Researcher: A loop proline flanked by isoleucines stands out at this site on the TonB-dependent receptor plug domain-containing protein of Terrimonas ferruginea.

The target is: MKRALLIVMACGLFMAAEAQKQERALTRNEELNRAYCRGLFASADGTFFDMMDPKVSAGSQGFMNILDFLEGRVPNLTLRKGEDFLRVPYIRGNRASIFLNEIPINPGMLTGIPITDVAMIKVIRGPFAGGAGSATGGAVAIYTINSDSEE

The starting 70-residue minibinder is: QNWIERFLKRYPGKFQNEEDFERFLRQFERFFKDSGGHMSPDQREYIRRLRRFLKEFEEDFRRRRRRRRQ

Predicted complex (target, then binder):
């Protein structure tokens, strides 16, 4: 009886701790979405990378290119050689669009953007209404430091 | 104006000549060419933002080139 009570209490504490973690993560994603994304980019589901979080930014050390950082961290995201030998993102085998502060860019334009200037990345999987018609894999939406909503 | 300045801070020197600038502008043609179809309010707003951005960006780029020739 005393052992059964202790086990029940320990399970309850564990489940409560896991629920709290999940709630905090959802709240943070909502905060990031509200701070950086507008319209089509806000309404699309995606995976968020908070580059201002020390745990996330520590993992970005050693990467010069944002896409290289993402390749190991986004399921089914791969890089393939495209035009001019630049690496192009593909999600689930389809080309993805790239956006900088919600402006479409090509992969070559990323080479001038240090990963340390990036505040947040939202990876949208599947057809995205703001993307080019041929880019059906989704979108890599990159937001720089100081690009949050205008006051 | 504010978002133009933020974008230009991230792209200093990316437009070395007029050809680079025009190549950048052409990548938006897909967004405008077929915009006559049915669009959601959010898509319509996004296209409007892009058109305004490009108009201001092109004018700013050409103004800078005129001043350098003076």
């Amino acid at each position: 009886m005393k052992r059964a009570l202790l086990i029940v209490m320990a399970c309850g504490l564990f489940m409560a701790a896991e629920a709290q973690k999940q709630e905090r993560a959802l709240t943070r994603n909502e905060e990031l979405n509200r701070a950086y994304c507008r319209g089509l980019f806000a309404s699309a589901d995606g995976t968020f990378f908070d580059m201002m979080d020390p745990k996330v930014s520590a993992g970005s050390q050693g990467f010069m290119n944002i896409l290289d950082f993402l390749e190991g961290r986004v399921p089914n995201l791969t890089l393939r050689k495209g035009e001019d030998f630049l690496r192009v993102p593909y999600i689930r085998g389809n080309r993805a669009s790239i956006f900088l502060n919600e402006i479409p860019i090509n992969p070559g334009m990323l080479t001038g953007i240090p990963i340390t200037d990036v505040a947040m990345i939202k990876v949208i999987r599947g057809p995205f209404a703001g993307g080019a018609g041929s880019a059906t894999g989704g979108a890599v939406a990159i937001y720089t430091i100081n690009s949050d909503s205008e006051e | 104006q504010n978002w133009i300045e933020r974008f230009l801070k991230r792209y200093p020197g990316k437009f070395q000549n007029e050809e680079d600038f025009e190549r950048f502008l052409r990548q938006f043609e897909r967004f405008f060419k077929d915009s006559g179809g049915h669009m959601s309010p959010d898509q319509r707003e996004y296209i409007r933002r892009l058109r305004r951005f490009l108009k201001e960006f092109e004018e700013d780029f050409r103004r800078r080139r005129r001043r350098r020739r003076q």

Modeller: That proline is Pro104, and the binder's Phe28, Phe31 and Leu50 lie against it. Binder Tyr11 covers target Leu100, Met109 and Ile113, while binder Tyr46 meets target Leu40 and Phe41. Every structure and binding outcome here is predicted, with no measurement behind it. Each variant is compared with the reference, the best design so far.

Researcher: Give me a call on Q1E with F7L: keep, cut, or indifferent?

Modeller: Cut; predicted binding worsens sharply. Binder residue 1 has no steady contact, while Phe7 in helix 1 rests on target Leu100. The variant cannot be placed reliably, and neither mutation can be singled out.

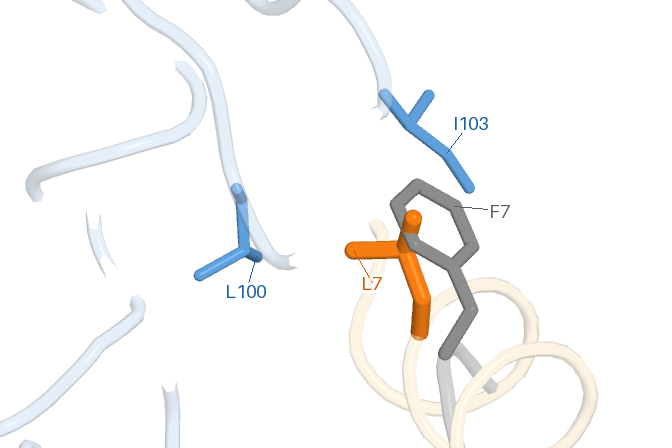
F7L near target Leu100 and Ile103, with the old side chain gray, the new one orange and target residues blue. In every panel, a dashed line is a polar contact in that particular model; some don't hold up in repeat predictions, and the text doesn't count them.

Researcher: Is binding enhanced by W3R with K14L?

Modeller: No, it is predicted to be greatly diminished. Binder Trp3 in helix 1 has no lasting partner, and Lys14 in the following loop only grazes the target around Met109. The variant's placement is uncertain, and those sparse contacts don't explain why.

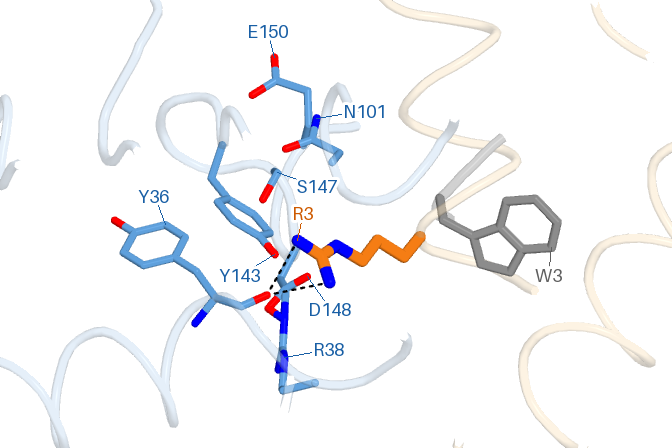
W3R with target residues including Tyr36, Arg38 and Asn101.

Researcher: Should I expect F7L, Y11R, F28Q and D42Y to boost binding?

Modeller: No, expect a decline, with no dependable pose. Binder Tyr11 in the loop and Phe28 in helix 2 trade rings for polar groups, plausibly a poor match for their hydrophobic partners. Leu7 is smaller too, and Tyr42 adds bulk where aspartate meets target Gly39 and Leu40.

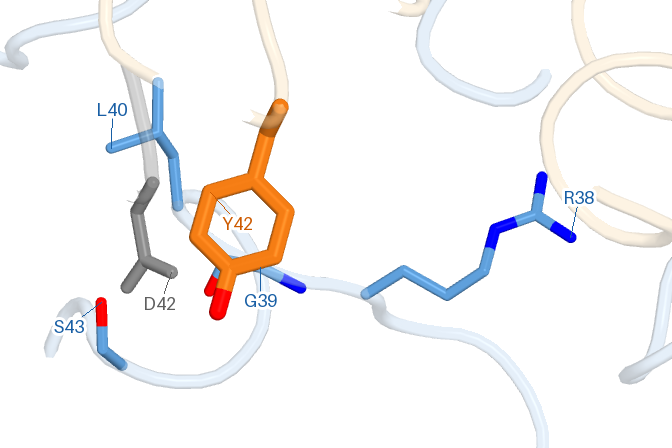
D42Y laid onto the earlier pose, near target Arg38, Gly39 and Leu40.

Researcher: Keep or cut R10I, K14S, Y46F and R49E?

Modeller: Cut; predicted binding is far worse, and the pose is unresolved. Besides shortening Lys14, this removes the groups through which binder Arg10 and Tyr46 probably hydrogen-bond to the target backbone at Ile145 and Glu102. It also reverses the charge of Arg49 in helix 3, Glu102's salt-bridge partner. Any of these could contribute.

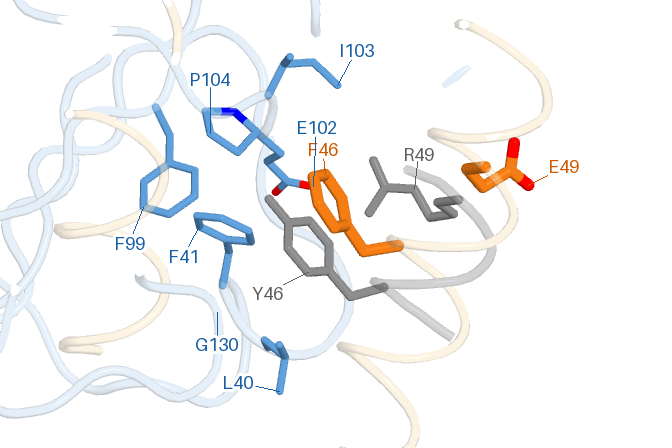
Y46F and R49E laid onto the earlier pose, near target Leu40, Phe41 and Glu102.

Researcher: Is binding enhanced by W3R, F7L, K14L and F21Y together?

Modeller: Yes, the prediction improves, and this becomes the reference. Binder Leu14 settles against target Met109 and Ile113, a natural setting for leucine. Binder Tyr11 leaves Leu100 and hydrogen-bonds to target Asp117, while binder Gln27 reaches Pro104 and Ile105. Arg3 and Leu7 only brush the target, and Tyr21 in helix 2 has no steady contact. Only F21Y is untried in earlier variants, but that doesn't isolate its effect.

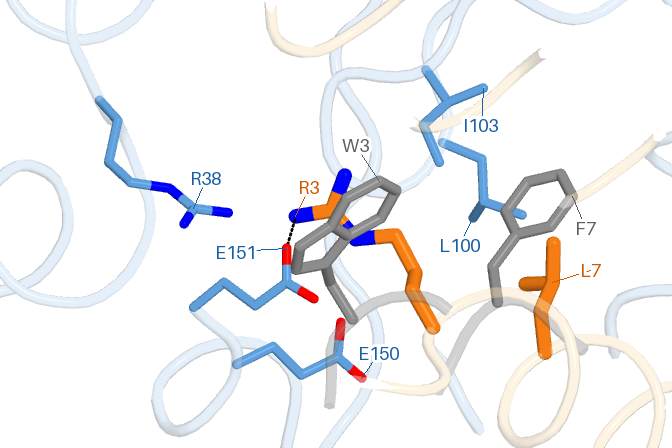
W3R and F7L near target Arg38, Leu100 and Ile103.

Researcher: Should I expect a boost from R10G with L14I?

Modeller: No, expect a steep decline. Binder Ile14 keeps leucine's partners, but Gly10 loses the hydrogen bond to target Ile145. Glycine may also loosen helix 1.

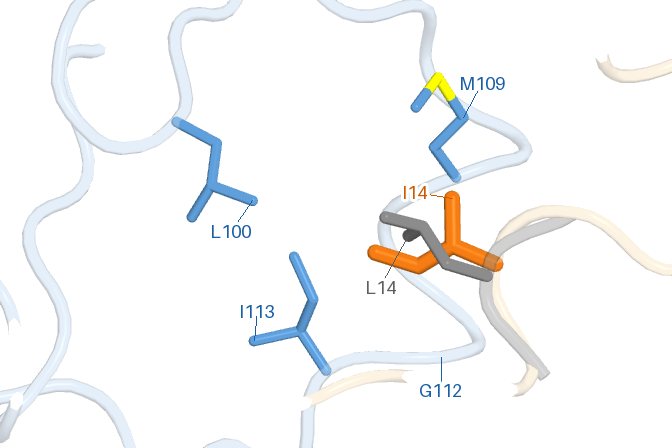
L14I beside target Met109 and Ile113.

Researcher: What is your call on N2S with F24Y?

Modeller: Keep both; predicted binding improves, giving a new reference. Binder residue 2 has no steady contact either way. In helix 2, ring 24 moves from target Ile103 and Met109 to Pro104 and Ile105, as Gln27 lets go of those residues and Phe28 leaves Ile103. Aromatic rings sit well against proline, which may explain the gain.

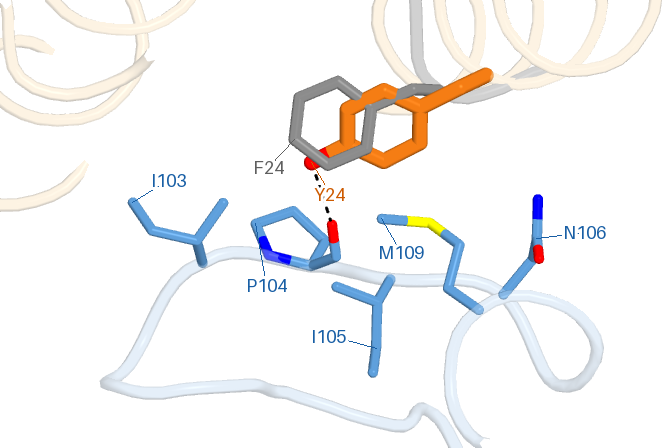
F24Y near target Ile103, Pro104, Ile105 and Met109.

Researcher: Is binding enhanced by R10L with F53I?

Modeller: No, diminished in the prediction. Binder Arg10 now lightly touches a polar patch around target Asp117, and leucine loses that touch. Ile53 in helix 3 still meets target Ile103, though with a smaller side chain. Either could matter.

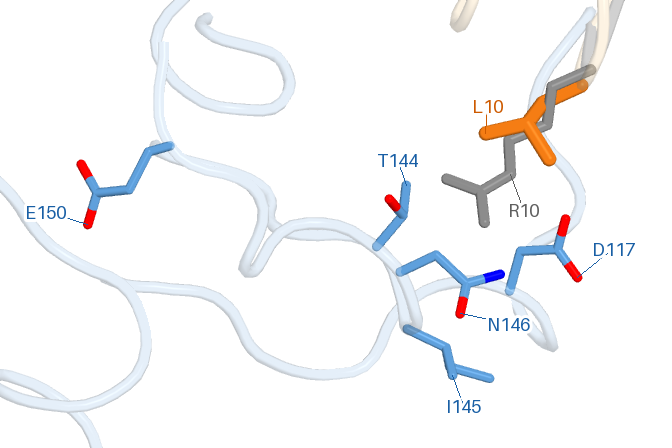
R10L near target Asp117, Thr144 and Ile145.

Researcher: Should F15L with Q27S boost binding?

Modeller: No, expect a decline. Binder loop residue 15 still contacts target Met109, and residue 27 has no steady partner before or after. The contacts leave this unexplained.

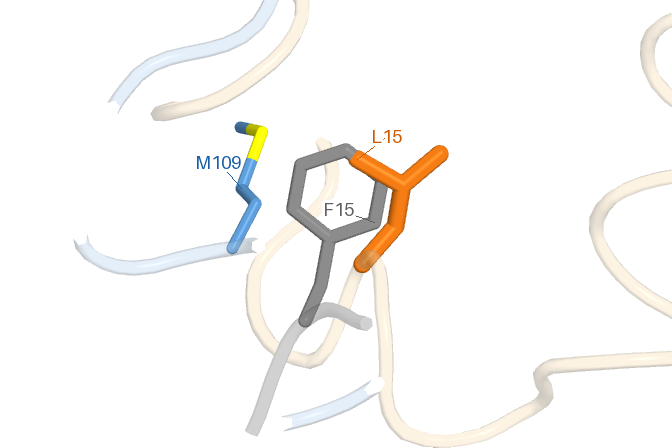
F15L beside target Met109.

Researcher: Keep or cut F15P with R49V?

Modeller: Cut; modelled binding worsens greatly, with no reliable pose. Proline removes the binder ring lying on Met109 and constrains the loop, while valine cannot form the salt bridge to target Glu102.

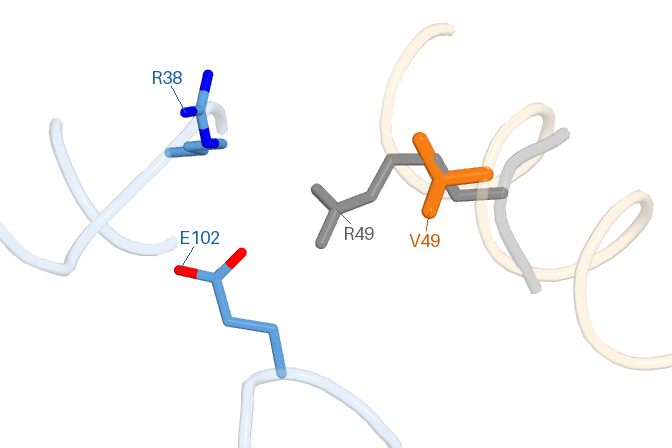
R49V near target Arg38 and Glu102.

Researcher: Is binding enhanced by I47M?

Modeller: Yes, enhancement is predicted, so Met47 joins the reference. Neither side chain at this helix 3 position contacts the target steadily. Yet binder Phe32 gains target Leu40, and binder Arg49 nestles against Glu102. Flexible methionine perhaps lets the helices settle differently.

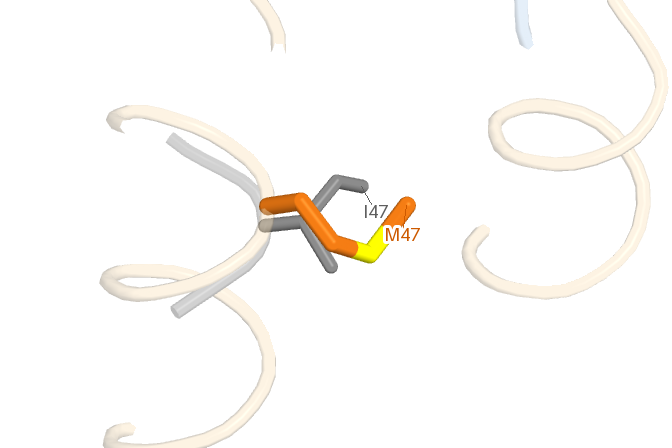
I47M, with no target residue close enough to draw.

Researcher: Should I expect a boost from Y11W with S35H?

Modeller: No, expect a large decline. Binder Trp11 keeps target Ile113 and adds Leu100, but loses Pro114 and the hydrogen bond to Asp117. His35 in helix 2 loses serine's light contact with target Ala129 and Gly130. Binder Phe28 and Phe32 also release target Phe99 and Leu40.

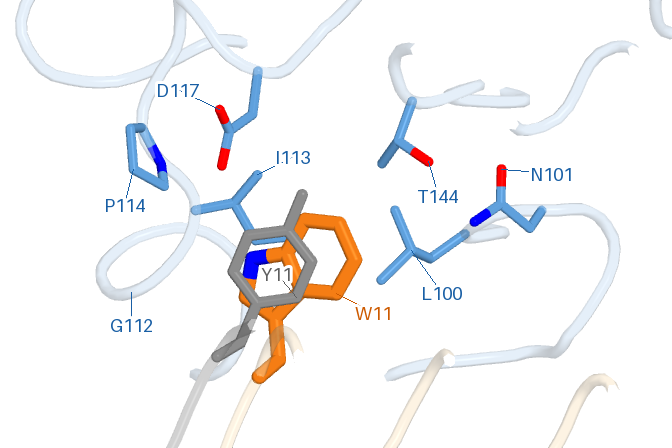
Y11W among target Leu100, Ile113, Pro114 and Asp117.

Researcher: Give me a call on Y46E.

Modeller: Cut; predicted binding is far worse, and placement becomes uncertain. Binder Tyr46 in helix 3 covers target Leu40 and Phe41 and hydrogen-bonds to the Glu102 backbone. Glutamate probably fails by bringing negative charge to a greasy patch beside another acid.

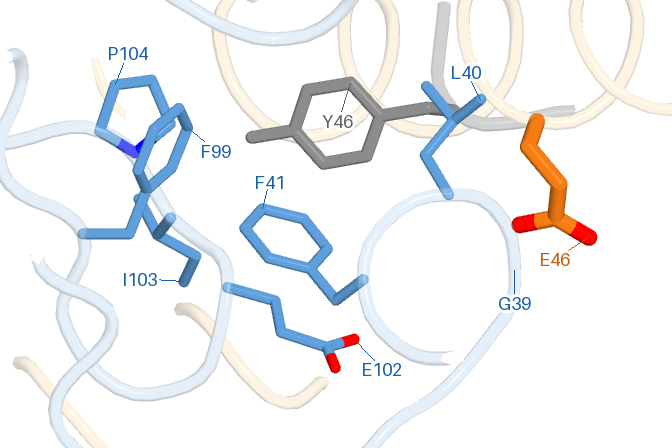
Y46E near target Leu40, Phe41 and Glu102.

Researcher: Is binding enhanced by Y11W alone?

Modeller: No, it is predicted to diminish, though less than with S35H. Tryptophan keeps the Asp117 hydrogen bond here but loses Pro114. The pose shifts, costing binder Tyr21 and Leu25 the contacts they have with Pro104 in the current reference. The larger ring may fit less comfortably.

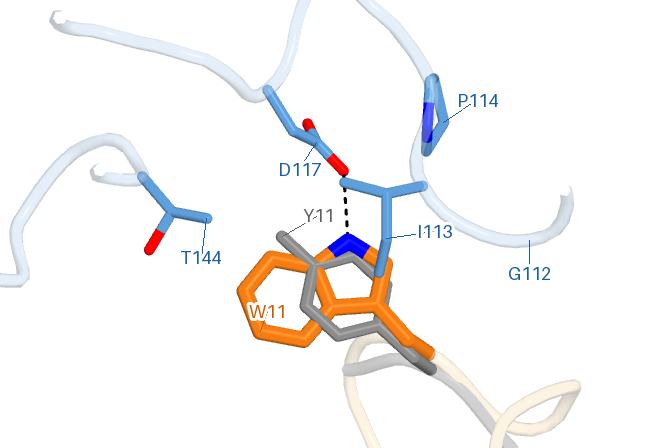
Y11W near target Ile113, Pro114, Asp117 and Thr144.

Researcher: Should I expect F15Y with R49K to boost binding?

Modeller: No, expect a sharp decline. Both look conservative, yet binder Tyr15 leaves Met109, Lys49 loses the Glu102 salt bridge, and helix 2 sheds hydrophobic contacts as the pose shifts. Keeping the charge at 49 is not enough in this pairing.

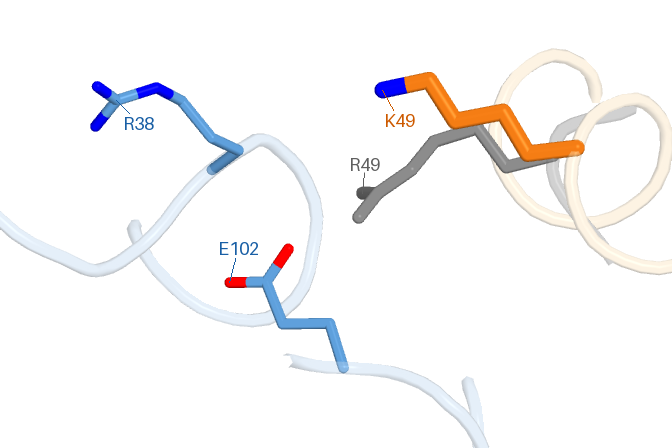
R49K near target Arg38 and Glu102.

Researcher: Keep or cut L25M with F31Y?

Modeller: Cut; predicted binding worsens. In helix 2, Tyr31 trades target Gly133 for Pro104, Gly131 and Ala132, and hydrogen-bonds to the Gly130 backbone. But Met25 loses Pro104, and binder Phe32 and Asp42 lose Leu40 and Gly39. Those losses may outweigh the new bond.

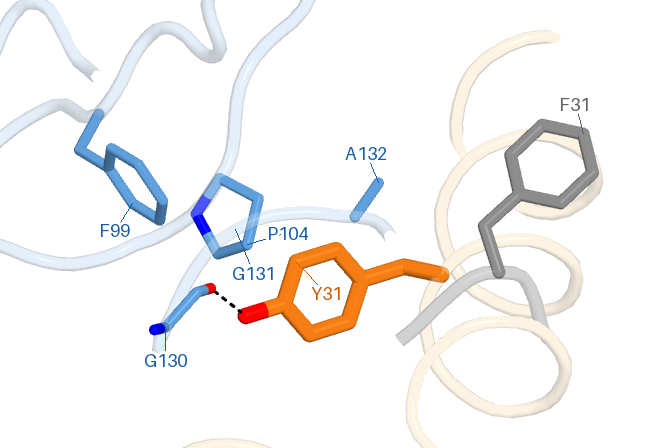
F31Y near target Pro104, Gly130 and Ala132, with the old binder laid onto the new pose.

Researcher: Is binding enhanced by Y11A with Y46T?

Modeller: No, essentially unaltered in the prediction, and the reference stays. Both smaller side chains lose all steady target contact, and the binder adopts a different pose. That suggests the tyrosines serve the reference's arrangement rather than every possible one.

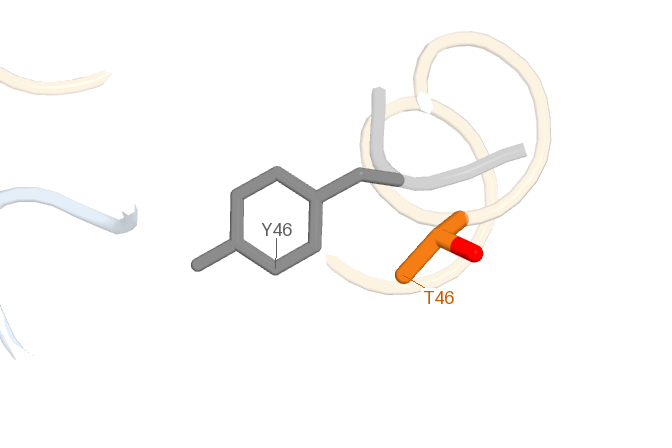
Y46T with the old binder laid onto the new pose and no target residue close enough to draw.

Researcher: Should I expect a boost from R49Y with E58G?

Modeller: Yes, a boost is predicted, and this becomes the reference. Binder Tyr49 gives up the salt bridge, but lies against target Glu102 and Ile103 and hydrogen-bonds to the Asn101 backbone. As the pose shifts, binder Arg3 takes over the Glu102 bridge and bonds to the target's Tyr36 backbone, despite the like charge of nearby Arg38. Some contacts go, including Tyr11's with Pro114. Residue 58 in helix 3 has no steady contact, so Tyr49 seems the likelier cause, though it isn't isolated.

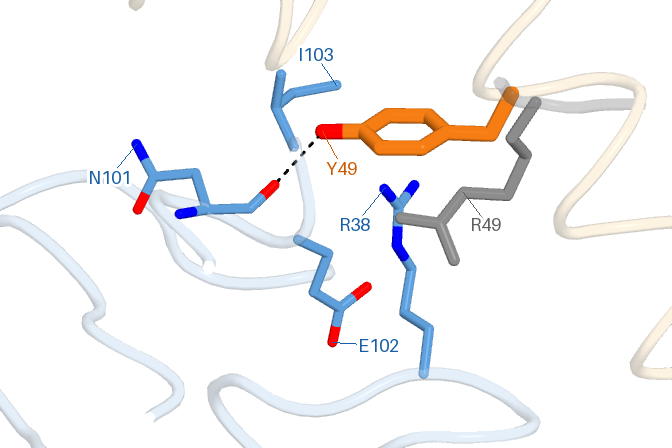
R49Y near target Arg38, Asn101, Glu102 and Ile103.

Researcher: Your call on R3Y, F15Y, F28M and Y49E?

Modeller: Cut; predicted binding worsens greatly, and the pose shifts. Binder Tyr3 loses the salt bridge, Tyr15 leaves target Ile103, Ile105 and Met109, and Met28 trades Gly130 and Ala132 for Pro104. Glu49 loses steady contact, possibly repelled by Glu102.

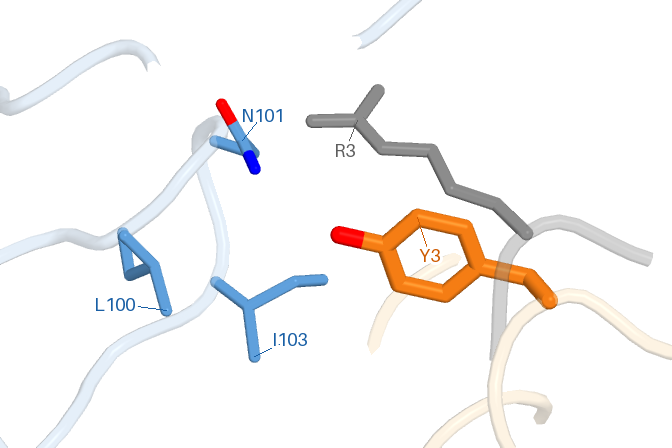
R3Y near target Leu100, Asn101 and Ile103, with the old binder laid onto the new pose.

Researcher: Which design is best overall?

Modeller: The one carrying N2S, W3R, F7L, K14L, F21Y, F24Y, I47M, R49Y and E58G. It has a confidently modelled interface and is predicted to bind far better than the start.

Its sequence is: QSRIERLLKRYPGLFQNEEDYERYLRQFERFFKDSGGHMSPDQREYMRYLRRFLKEFGEDFRRRRRRRRQ

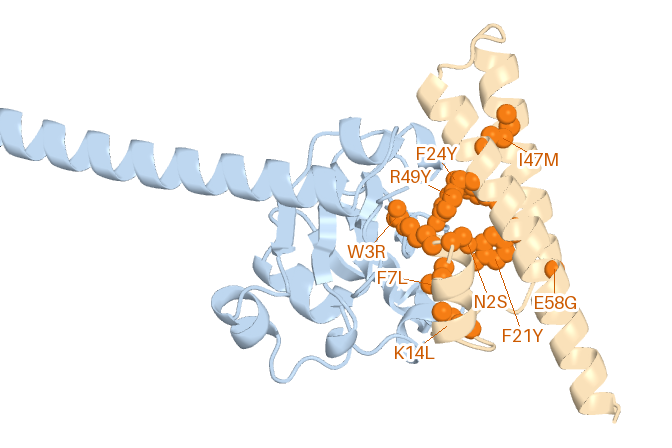
The final complex, with the target pale blue, the binder pale orange and side chains that differ from the start as orange spheres.

Researcher: What does this target want from a binder?

Modeller: The predictions favor hydrophobic cover for the target's stretch from Leu100 to Ile113, supplied by binder Leu7, Leu14, Phe15 and Phe53. They favor tyrosines that combine ring contact with a hydrogen bond: Tyr11 to Asp117, and Tyr21, Tyr24, Tyr46 and Tyr49 to the backbone at Pro104, Gly130, Glu102 and Asn101, respectively. Binder Phe28 and Phe31 cover the small residues around target Ala132, while Arg3 and Arg10 pair with target Glu102 and Asp117.

They disfavor glutamate at binder position 46 and tryptophan at 11. Glutamate at 49 and replacements of Arg10 or Phe15 also fare poorly, though always alongside other mutations. Combinations matter, since several mutations in the best design first appear in variants predicted to be far worse.